Biochemist: The target is a DUF91 domain-containing protein, and the site spans a helix, strands and neighbouring loops.

Its sequence is MSPGKFNYEERHKYPHLIGEDTAVWTRFISKFPDKFDTVDYDVKVGSGSNTESIPDQSSKNYWALLTKKRIDVIAHKNSFVTIIEVKKRASLFTLGQILGYRFLYLREHPELHMVKTLIVCESISQDDRDVLSHHGIDFLIA

The starting minibinder, with two helices, is HKMTKREGMEKLLIMADKEIAYLEQQIKDFEGYGEQDAKYVKELKKEKKEMREHADKLYQRLKNQ

Predicted complex (target, then binder):
């Protein structure tokens, strides 16, 4: 399994993460400094949706990149891969994101037998925690 | 239900300009922070160049319609 492009470590800035999400991710790393070894940020998945508009076949793959889904963090430890979404306030929208990302990521990485999922957030309502639990999606507060 | 060919091309050009602006900001934010960030910045500059080239070609096709 190839390691991620970045070390799992605190930084002043992370690719793609902005505002309060940067602070949440930094606190998570501080709280769990040995949880992962390497990470990728801003990982594109899916096939994109604007190819019908492109008249030029030679450009289709490039334009598809503009409409792909973007995963906040892919974290690596040993042979395990974890898809992570970082939010100040997690919600059912966050659940939809991570379920969709897991499906698309596995479809594009058939060599993987499983991929873990994790929502890292500062807060999440009790009702939304119950829904996550029902769907088997882990979260951690930071 | 489907947008016109021209409308689709215009939308893609807008999205490309937005992505180029995003890449420019990321390059500014990460430039000068050591070897790992230098590698990331190089990847960003390559992606920006490629996006600009395709956006320019798309723009010329729109002008010639």
């Amino acid at each position: 399994m190839s390691p991620g492009k970045f070390n799992y470590e605190e930084r002043h800035k992370y690719p793609h993460l902005i505002g309060e999400d940067t602070a949440v991710w930094t606190r998570f790393i501080s709280k769990f400094p040995d949880k992962f070894d390497t990470v990728d940020y801003d990982v594109k998945v899916g096939s994109g949706s604007n190819t019908e508009s492109i008249p030029d076949q030679s450009s289709k793959n490039y334009w598809a990149l503009l409409t792909k889904k973007r995963i906040d963090v892919i974290a690596h430890k040993n042979s395990f891969v974890t898809i992570i979404e970082v939010k100040k306030r997690a919600s059912l929208f966050t659940l939809g994101q991570i379920l969709g990302y897991r499906f698309l990521y596995l479809r594009e990485h058939p060599e993987l037998h499983m991929v873990k999922t994790l929502i890292v957030c500062e807060s999440i309502s009790q009702d939304d925690r119950d829904v996550l639990s029902h769907h088997g999606i882990d979260f951690l507060i930071a | 239900h489907k947008m016109t060919k021209r409308e689709g091309m215009e939308k893609l050009l807008i999205m490309a300009d937005k992505e180029i602006a995003y890449l420019e900001q990321q390059i500014k934010d990460f430039e000068g922070y050591g070897e790992q960030d230098a590698k990331y910045v190089k990847e960003l500059k390559k992606e920006k160049k490629e996006m600009r080239e395709h956006a320019d070609k798309l723009y010329q096709r729109l002008k010639n319609q």

Structural biologist: Every structure and binding effect here is a prediction, not an experimental measurement.

Biochemist: Do the binder replacements Leu12Phe, Glu19Lys and Asp29Ile together strengthen or weaken the complex?

Structural biologist: They are predicted to weaken it, leaving no reliable pose. On the first helix, Leu12 originally lies against target Ile54 and Trp63, while Glu19 and Asp29 form salt bridges with target Arg70 and Lys13. A lysine facing arginine may be repelled, but no replacement can be blamed individually.

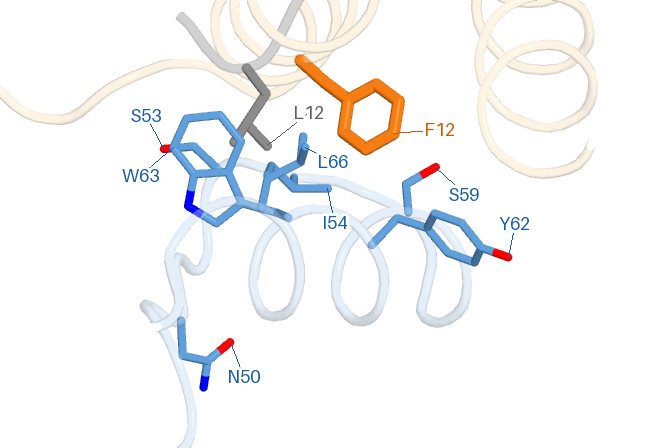
Leu12Phe near target Ile54 and Trp63, with the old side chain gray, the new one orange and target residues blue. The close-ups each come from a single predicted structure, whose polar contacts are dashed; the text counts only contacts that most of the models share.

Biochemist: Is binding preserved, improved or reduced following Asp29Asn?

Structural biologist: Preserved, in the model. A hydrogen bond to target Lys13 replaces the salt bridge, suggesting that the charge is dispensable. The starting design remains the current lead.

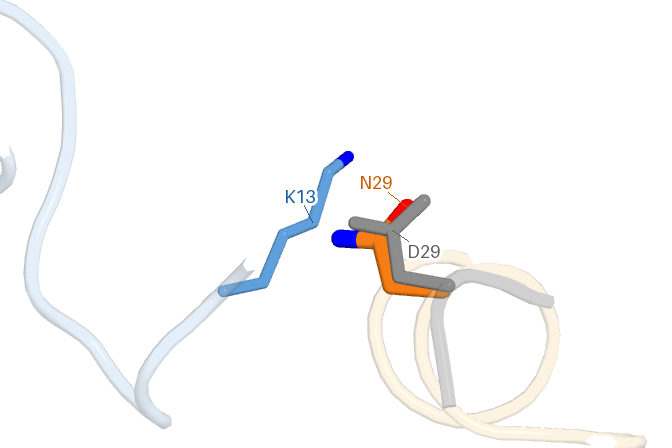
Asp29Asn beside target Lys13.

Biochemist: Tell me whether Met51Val leaves binding better or worse.

Structural biologist: Neither; predicted binding is about equal. On the second helix, the shorter valine keeps target Tyr62 but loses target Leu66, apparently at little cost.

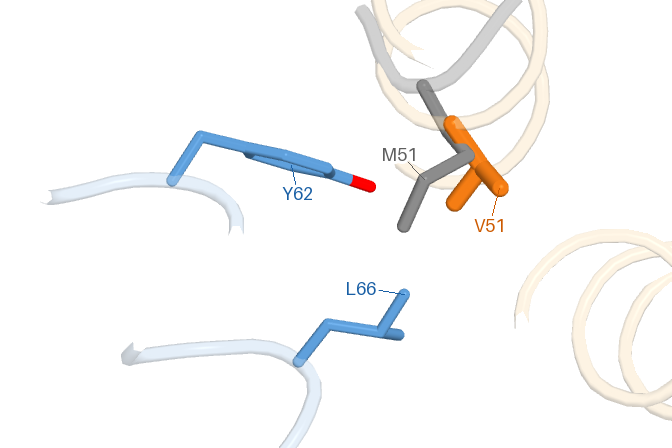
Met51Val beside target Tyr62 and Leu66.

Biochemist: Does the Met15Asp mutant hold on as well as the current lead?

Structural biologist: Yes, about as well, by prediction. Met15, on the first helix, rests against target Leu66 and Thr67, whereas aspartate only grazes that leucine. A new contact between binder Ala55 and target Trp63 may compensate.

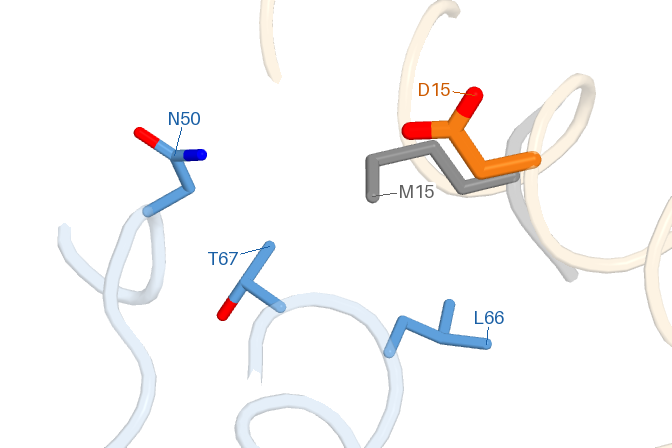
Met15Asp near target Leu66 and Thr67.

Biochemist: Does Met15Gln strengthen or weaken the complex?

Structural biologist: It does neither in the model. Glutamine only brushes the same two target residues, and binder Ala55 again meets target Trp63. Hydrophobic packing from position 15 seems optional. None of these replacements is kept.

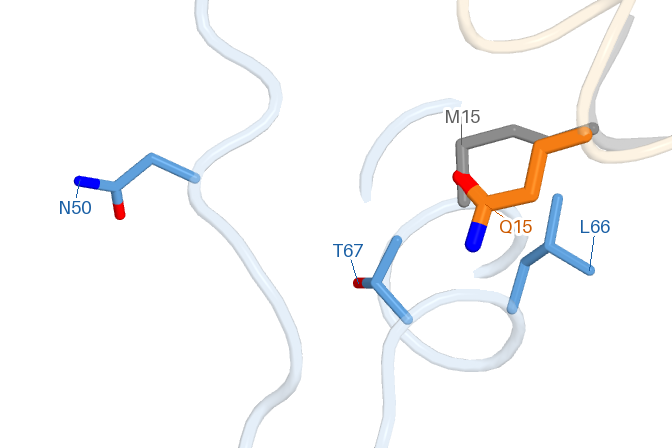
Met15Gln near target Leu66 and Thr67.

Biochemist: Is binding preserved, improved or reduced following Gly8Tyr, Met15Gln and Ala16Trp?

Structural biologist: Reduced, by prediction, and the pose is uncertain. Met15Gln alone is neutral, so suspicion falls on the aromatics. Binder Gly8 sits near target Ser53, and binder Ala16 against target Trp63, where large rings may not fit.

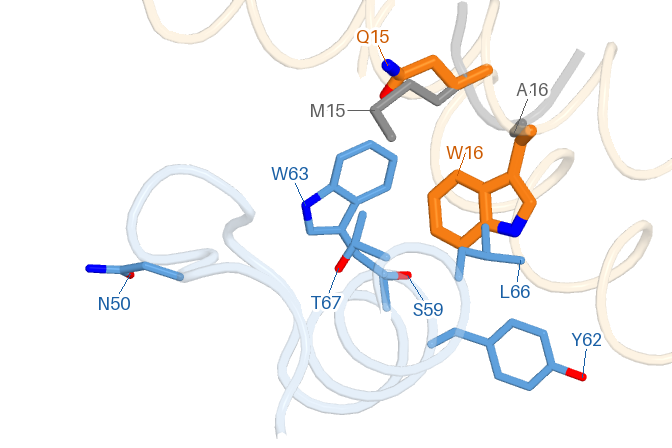
Ala16Trp and Met15Gln near target Trp63, Leu66 and Thr67.

Biochemist: Does Met9Phe leave binding better or worse?

Structural biologist: Neither; computed binding is similar, so the current lead stands. This first-helix position trades target Pro55 for Thr51, Ser53 and Ile54 in the same loop, seemingly an even exchange.

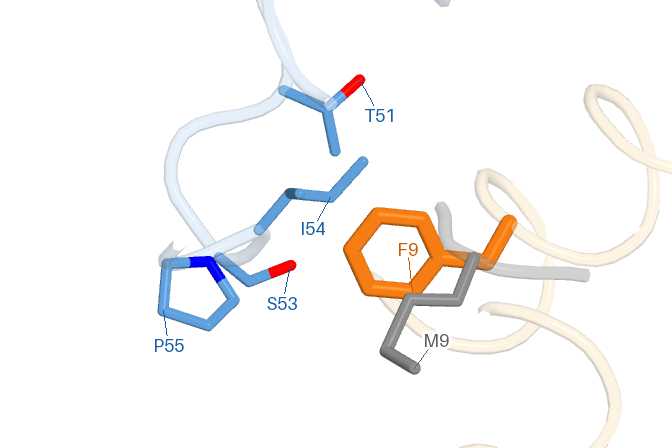
Met9Phe beside target Thr51, Ser53, Ile54 and Pro55.

Biochemist: Does the mutant with Leu12Tyr, Phe30Asp and Glu43Asp hold on as well?

Structural biologist: No, it is predicted to hold far less well, with no dependable pose. Binder Phe30 normally covers target Lys13, Tyr14 and Pro15, packing that a small, charged aspartate would struggle to supply. Enlarging Leu12 or shortening Glu43, which pairs with target Lys5, could also contribute.

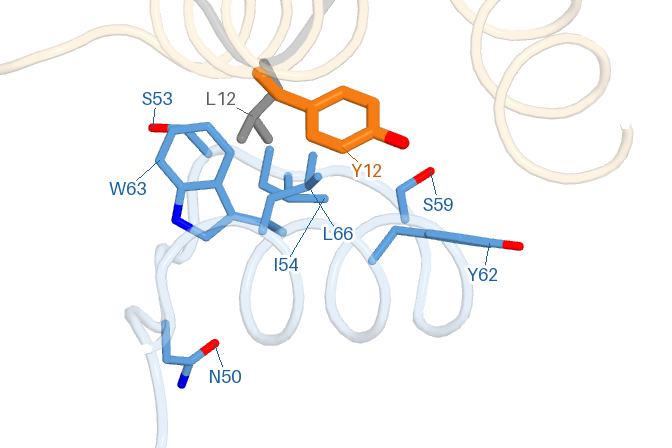
Leu12Tyr near target Ile54, Tyr62 and Trp63.

Biochemist: Does Asp29Pro strengthen or weaken the complex?

Structural biologist: It strengthens the modelled complex and becomes the current lead. Proline, late in the first helix, gives up the salt bridge but still touches target Lys13, and a backbone hydrogen bond to target His12 appears. Binder Met3, Gln26 and Arg61 gain hydrogen bonds too, although binder Glu47 loses its salt bridge to target Lys44. Proline's constrained backbone may subtly reseat the binder.

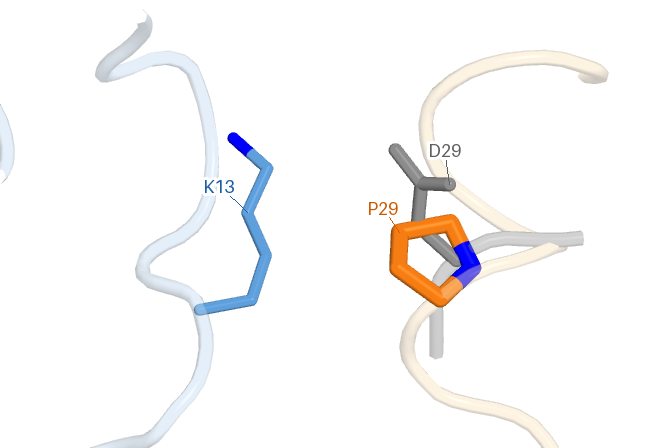
Asp29Pro beside target Lys13.

Biochemist: Is binding preserved, improved or reduced on adding Glu43Ile, Met51Val and Arg61Trp?

Structural biologist: Reduced in the prediction, with a shifted pose. The second helix loses salt bridges from Glu43 to target Lys5 and from Arg61 to target Asp56. Isoleucine finds no stable partner, while tryptophan meets target Pro55. Since Met51Val is neutral in the starting design, the lost charge pairs are the likelier cause.

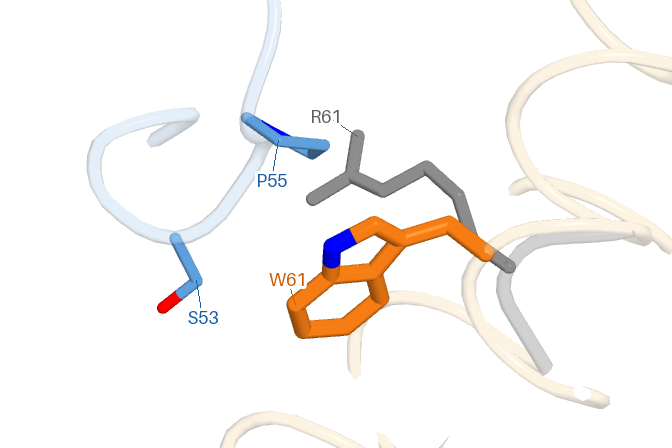
Arg61Trp near target Ser53 and Pro55, with the old binder laid onto the new pose.

Biochemist: Tell me whether Tyr40Leu leaves binding better or worse.

Structural biologist: Far worse, as computed. Tyr40, on the second helix, spans target Phe6 and Pro15, but leucine reaches only the phenylalanine. Binder Gln36 also loses its hydrogen bond to the backbone of target Lys5. Hydrophobicity alone seems insufficient without the ring's reach.

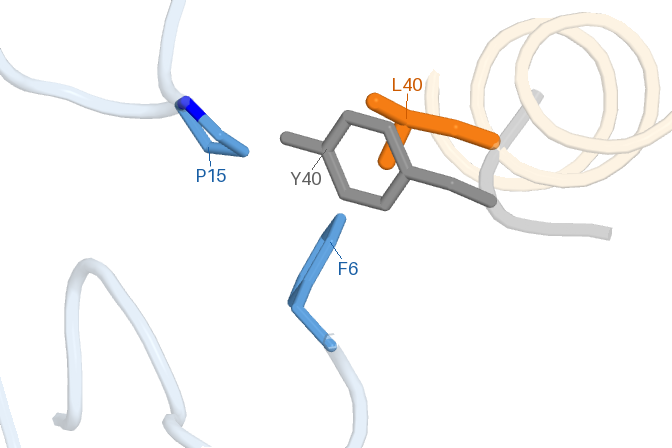
Tyr40Leu beside target Phe6 and Pro15.

Biochemist: Does the mutant with Ala16Gln, Asp37Ile and Glu50Arg hold on as well as the current lead?

Structural biologist: No, its expected hold is much weaker, and it cannot be placed with confidence. Binder Ala16 and Glu50 only skim the target beforehand, whereas Asp37 pairs with target Arg11. Isoleucine cannot make that salt bridge, a plausible cost, though the three effects are not separable.

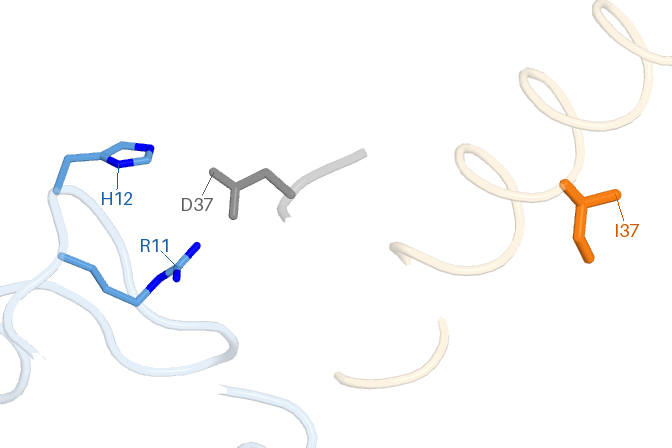
Asp37Ile near target Arg11 and His12, with the mutant laid onto the earlier design's pose.

Biochemist: Does Asp37Glu strengthen or weaken the complex?

Structural biologist: It is predicted to strengthen it, and is carried forward. The salt bridge to target Arg11 persists, and neighbouring binder Gln36 gains hydrogen bonds to target Asn7 and Arg11. The extra methylene may let the charges pair in a geometry that suits this network.

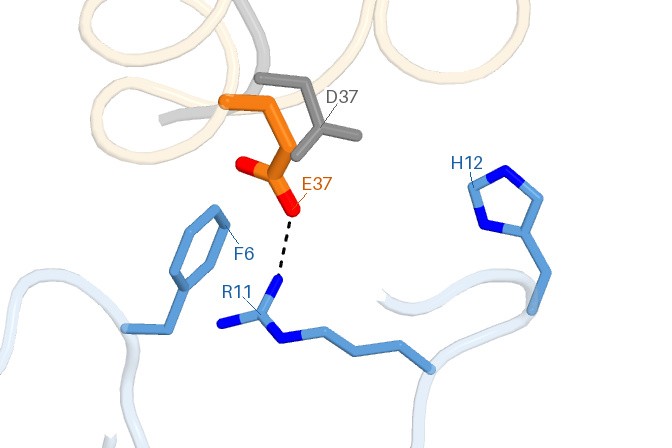
Asp37Glu near target Phe6, Arg11 and His12.

Biochemist: Is binding preserved, improved or reduced following His54Phe?

Structural biologist: Improved, in the model, making this the current lead. On the second helix, histidine touches target Tyr62; phenylalanine keeps that contact and adds target Ser59. A larger, nonpolar ring probably fits this face of the target helix more snugly.

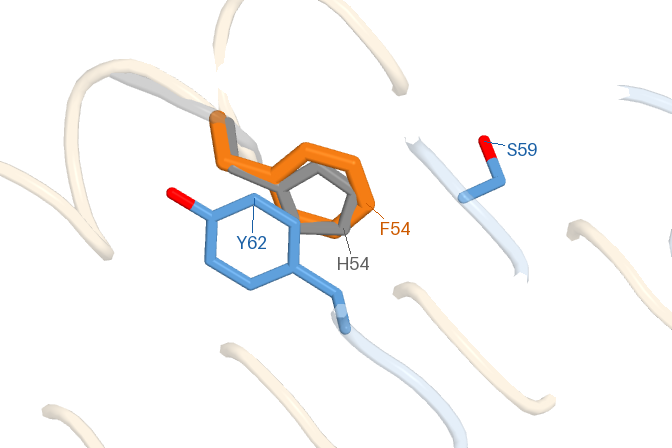
His54Phe beside target Ser59 and Tyr62.

Biochemist: Does Gln36Trp leave binding better or worse?

Structural biologist: Worse, by prediction. Glutamine hydrogen-bonds to the target backbone at Lys5 and Asn7, and to the side chains of target Asn7 and Arg11. Tryptophan leans on target Phe6 and Arg11 but makes none of those bonds, and its bulk apparently cannot compensate.

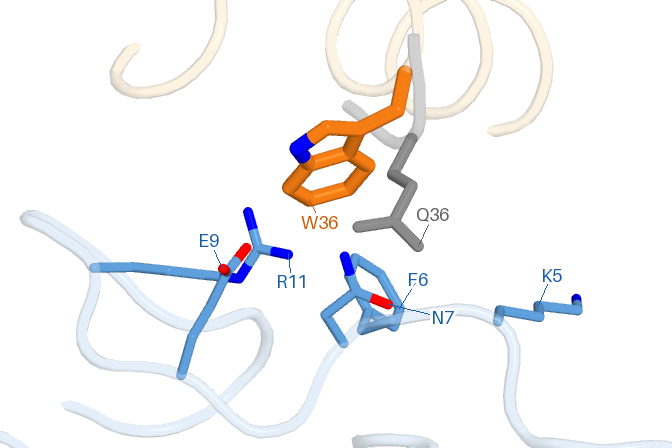
Gln36Trp among target Lys5, Phe6, Asn7 and Arg11.

Biochemist: Does the Gln26Ile mutant hold on as well as before?

Structural biologist: No, less well in the model. On the first helix, isoleucine touches target Pro15 but cannot keep glutamine's hydrogen bond to the backbone of target His16. Binder Tyr22 and Pro29 also lose contacts with that loop, so the amide may help anchor it.

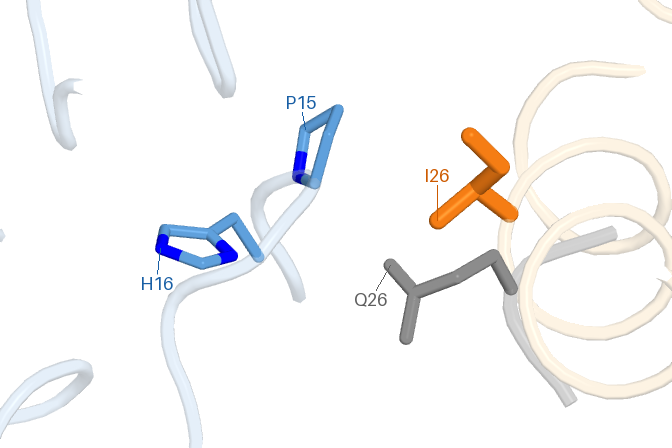
Gln26Ile beside target Pro15 and His16.

Biochemist: Does Lys11Met strengthen or weaken the complex?

Structural biologist: Neither, as computed, so lysine stays. Both side chains lie against target Trp63, suggesting that the nonpolar stretch of this first-helix residue matters more than its charge.

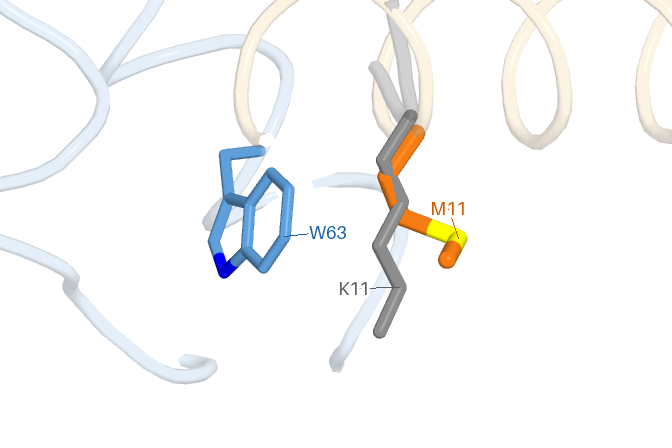
Lys11Met beside target Trp63.

Biochemist: Is binding preserved, improved or reduced following Gly8Glu, Pro29Asp and Leu44Ala?

Structural biologist: Improved, by prediction, and all three are kept. Where glycine hardly reaches the target, Glu8 lies along target Thr51 to Ile54 and against Trp63. It hydrogen-bonds to the backbone of target Glu52, Ser53 and Ile54, despite the like charge of Glu52. Binder Asp29 regains its salt bridge to target Lys13 but loses the bond to target His12, and position 44 makes no lasting contact either way. Glu8 is a tempting explanation, but no mutant isolates it.

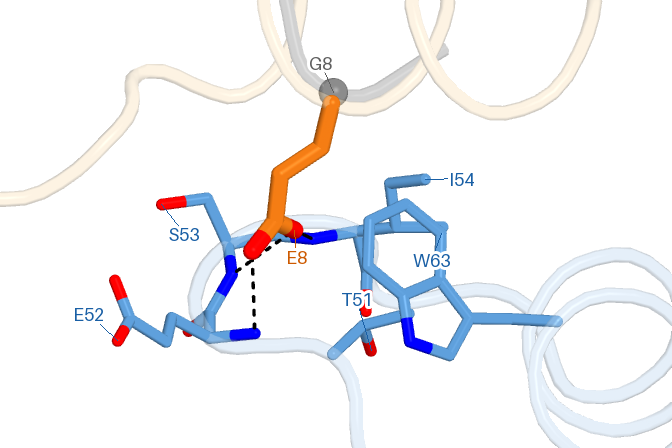
Gly8Glu beside target Thr51, Glu52, Ser53, Ile54 and Trp63.

Biochemist: Which design comes out best overall?

Structural biologist: That last mutant, which is predicted to bind far better than the start, with a confidently modelled interface. It carries Gly8Glu, Asp37Glu, Leu44Ala and His54Phe, with position 29 back to aspartate.

Its sequence is HKMTKREEMEKLLIMADKEIAYLEQQIKDFEGYGEQEAKYVKEAKKEKKEMREFADKLYQRLKNQ

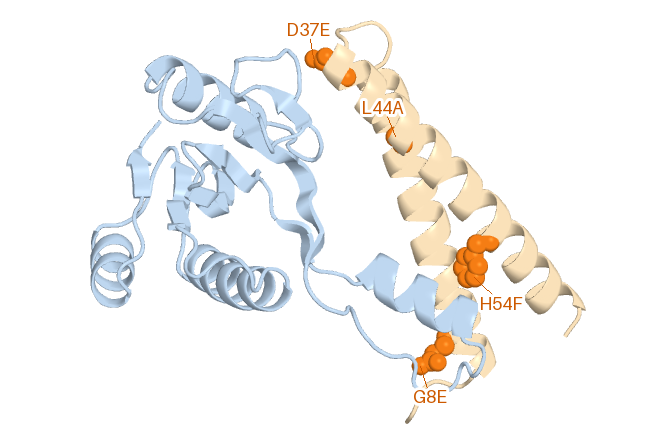
The final complex, with the target pale blue, the binder pale orange and side chains that differ from the start as orange spheres.

Biochemist: So what does this target want from a binder?

Structural biologist: The predictions favor aromatic rings at binder positions 40 and 54: tyrosine across target Phe6 and Pro15, and phenylalanine against target Ser59 and Tyr62. They favor hydrogen-bonding glutamines at binder positions 26 and 36, and glutamate at 37 facing target Arg11. Support for binder Glu8, Leu12, Glu19, Phe30, Glu43 and Arg61 is less direct, coming from combined replacements. Binder positions 9, 11, 15, 29 and 51 tolerate some variation.

They argue against shrinking binder Tyr40 to leucine or trading either glutamine for a hydrophobic side chain. More tentatively, they disfavor large rings at binder positions 8, 12 and 16, and removing several salt bridges at once.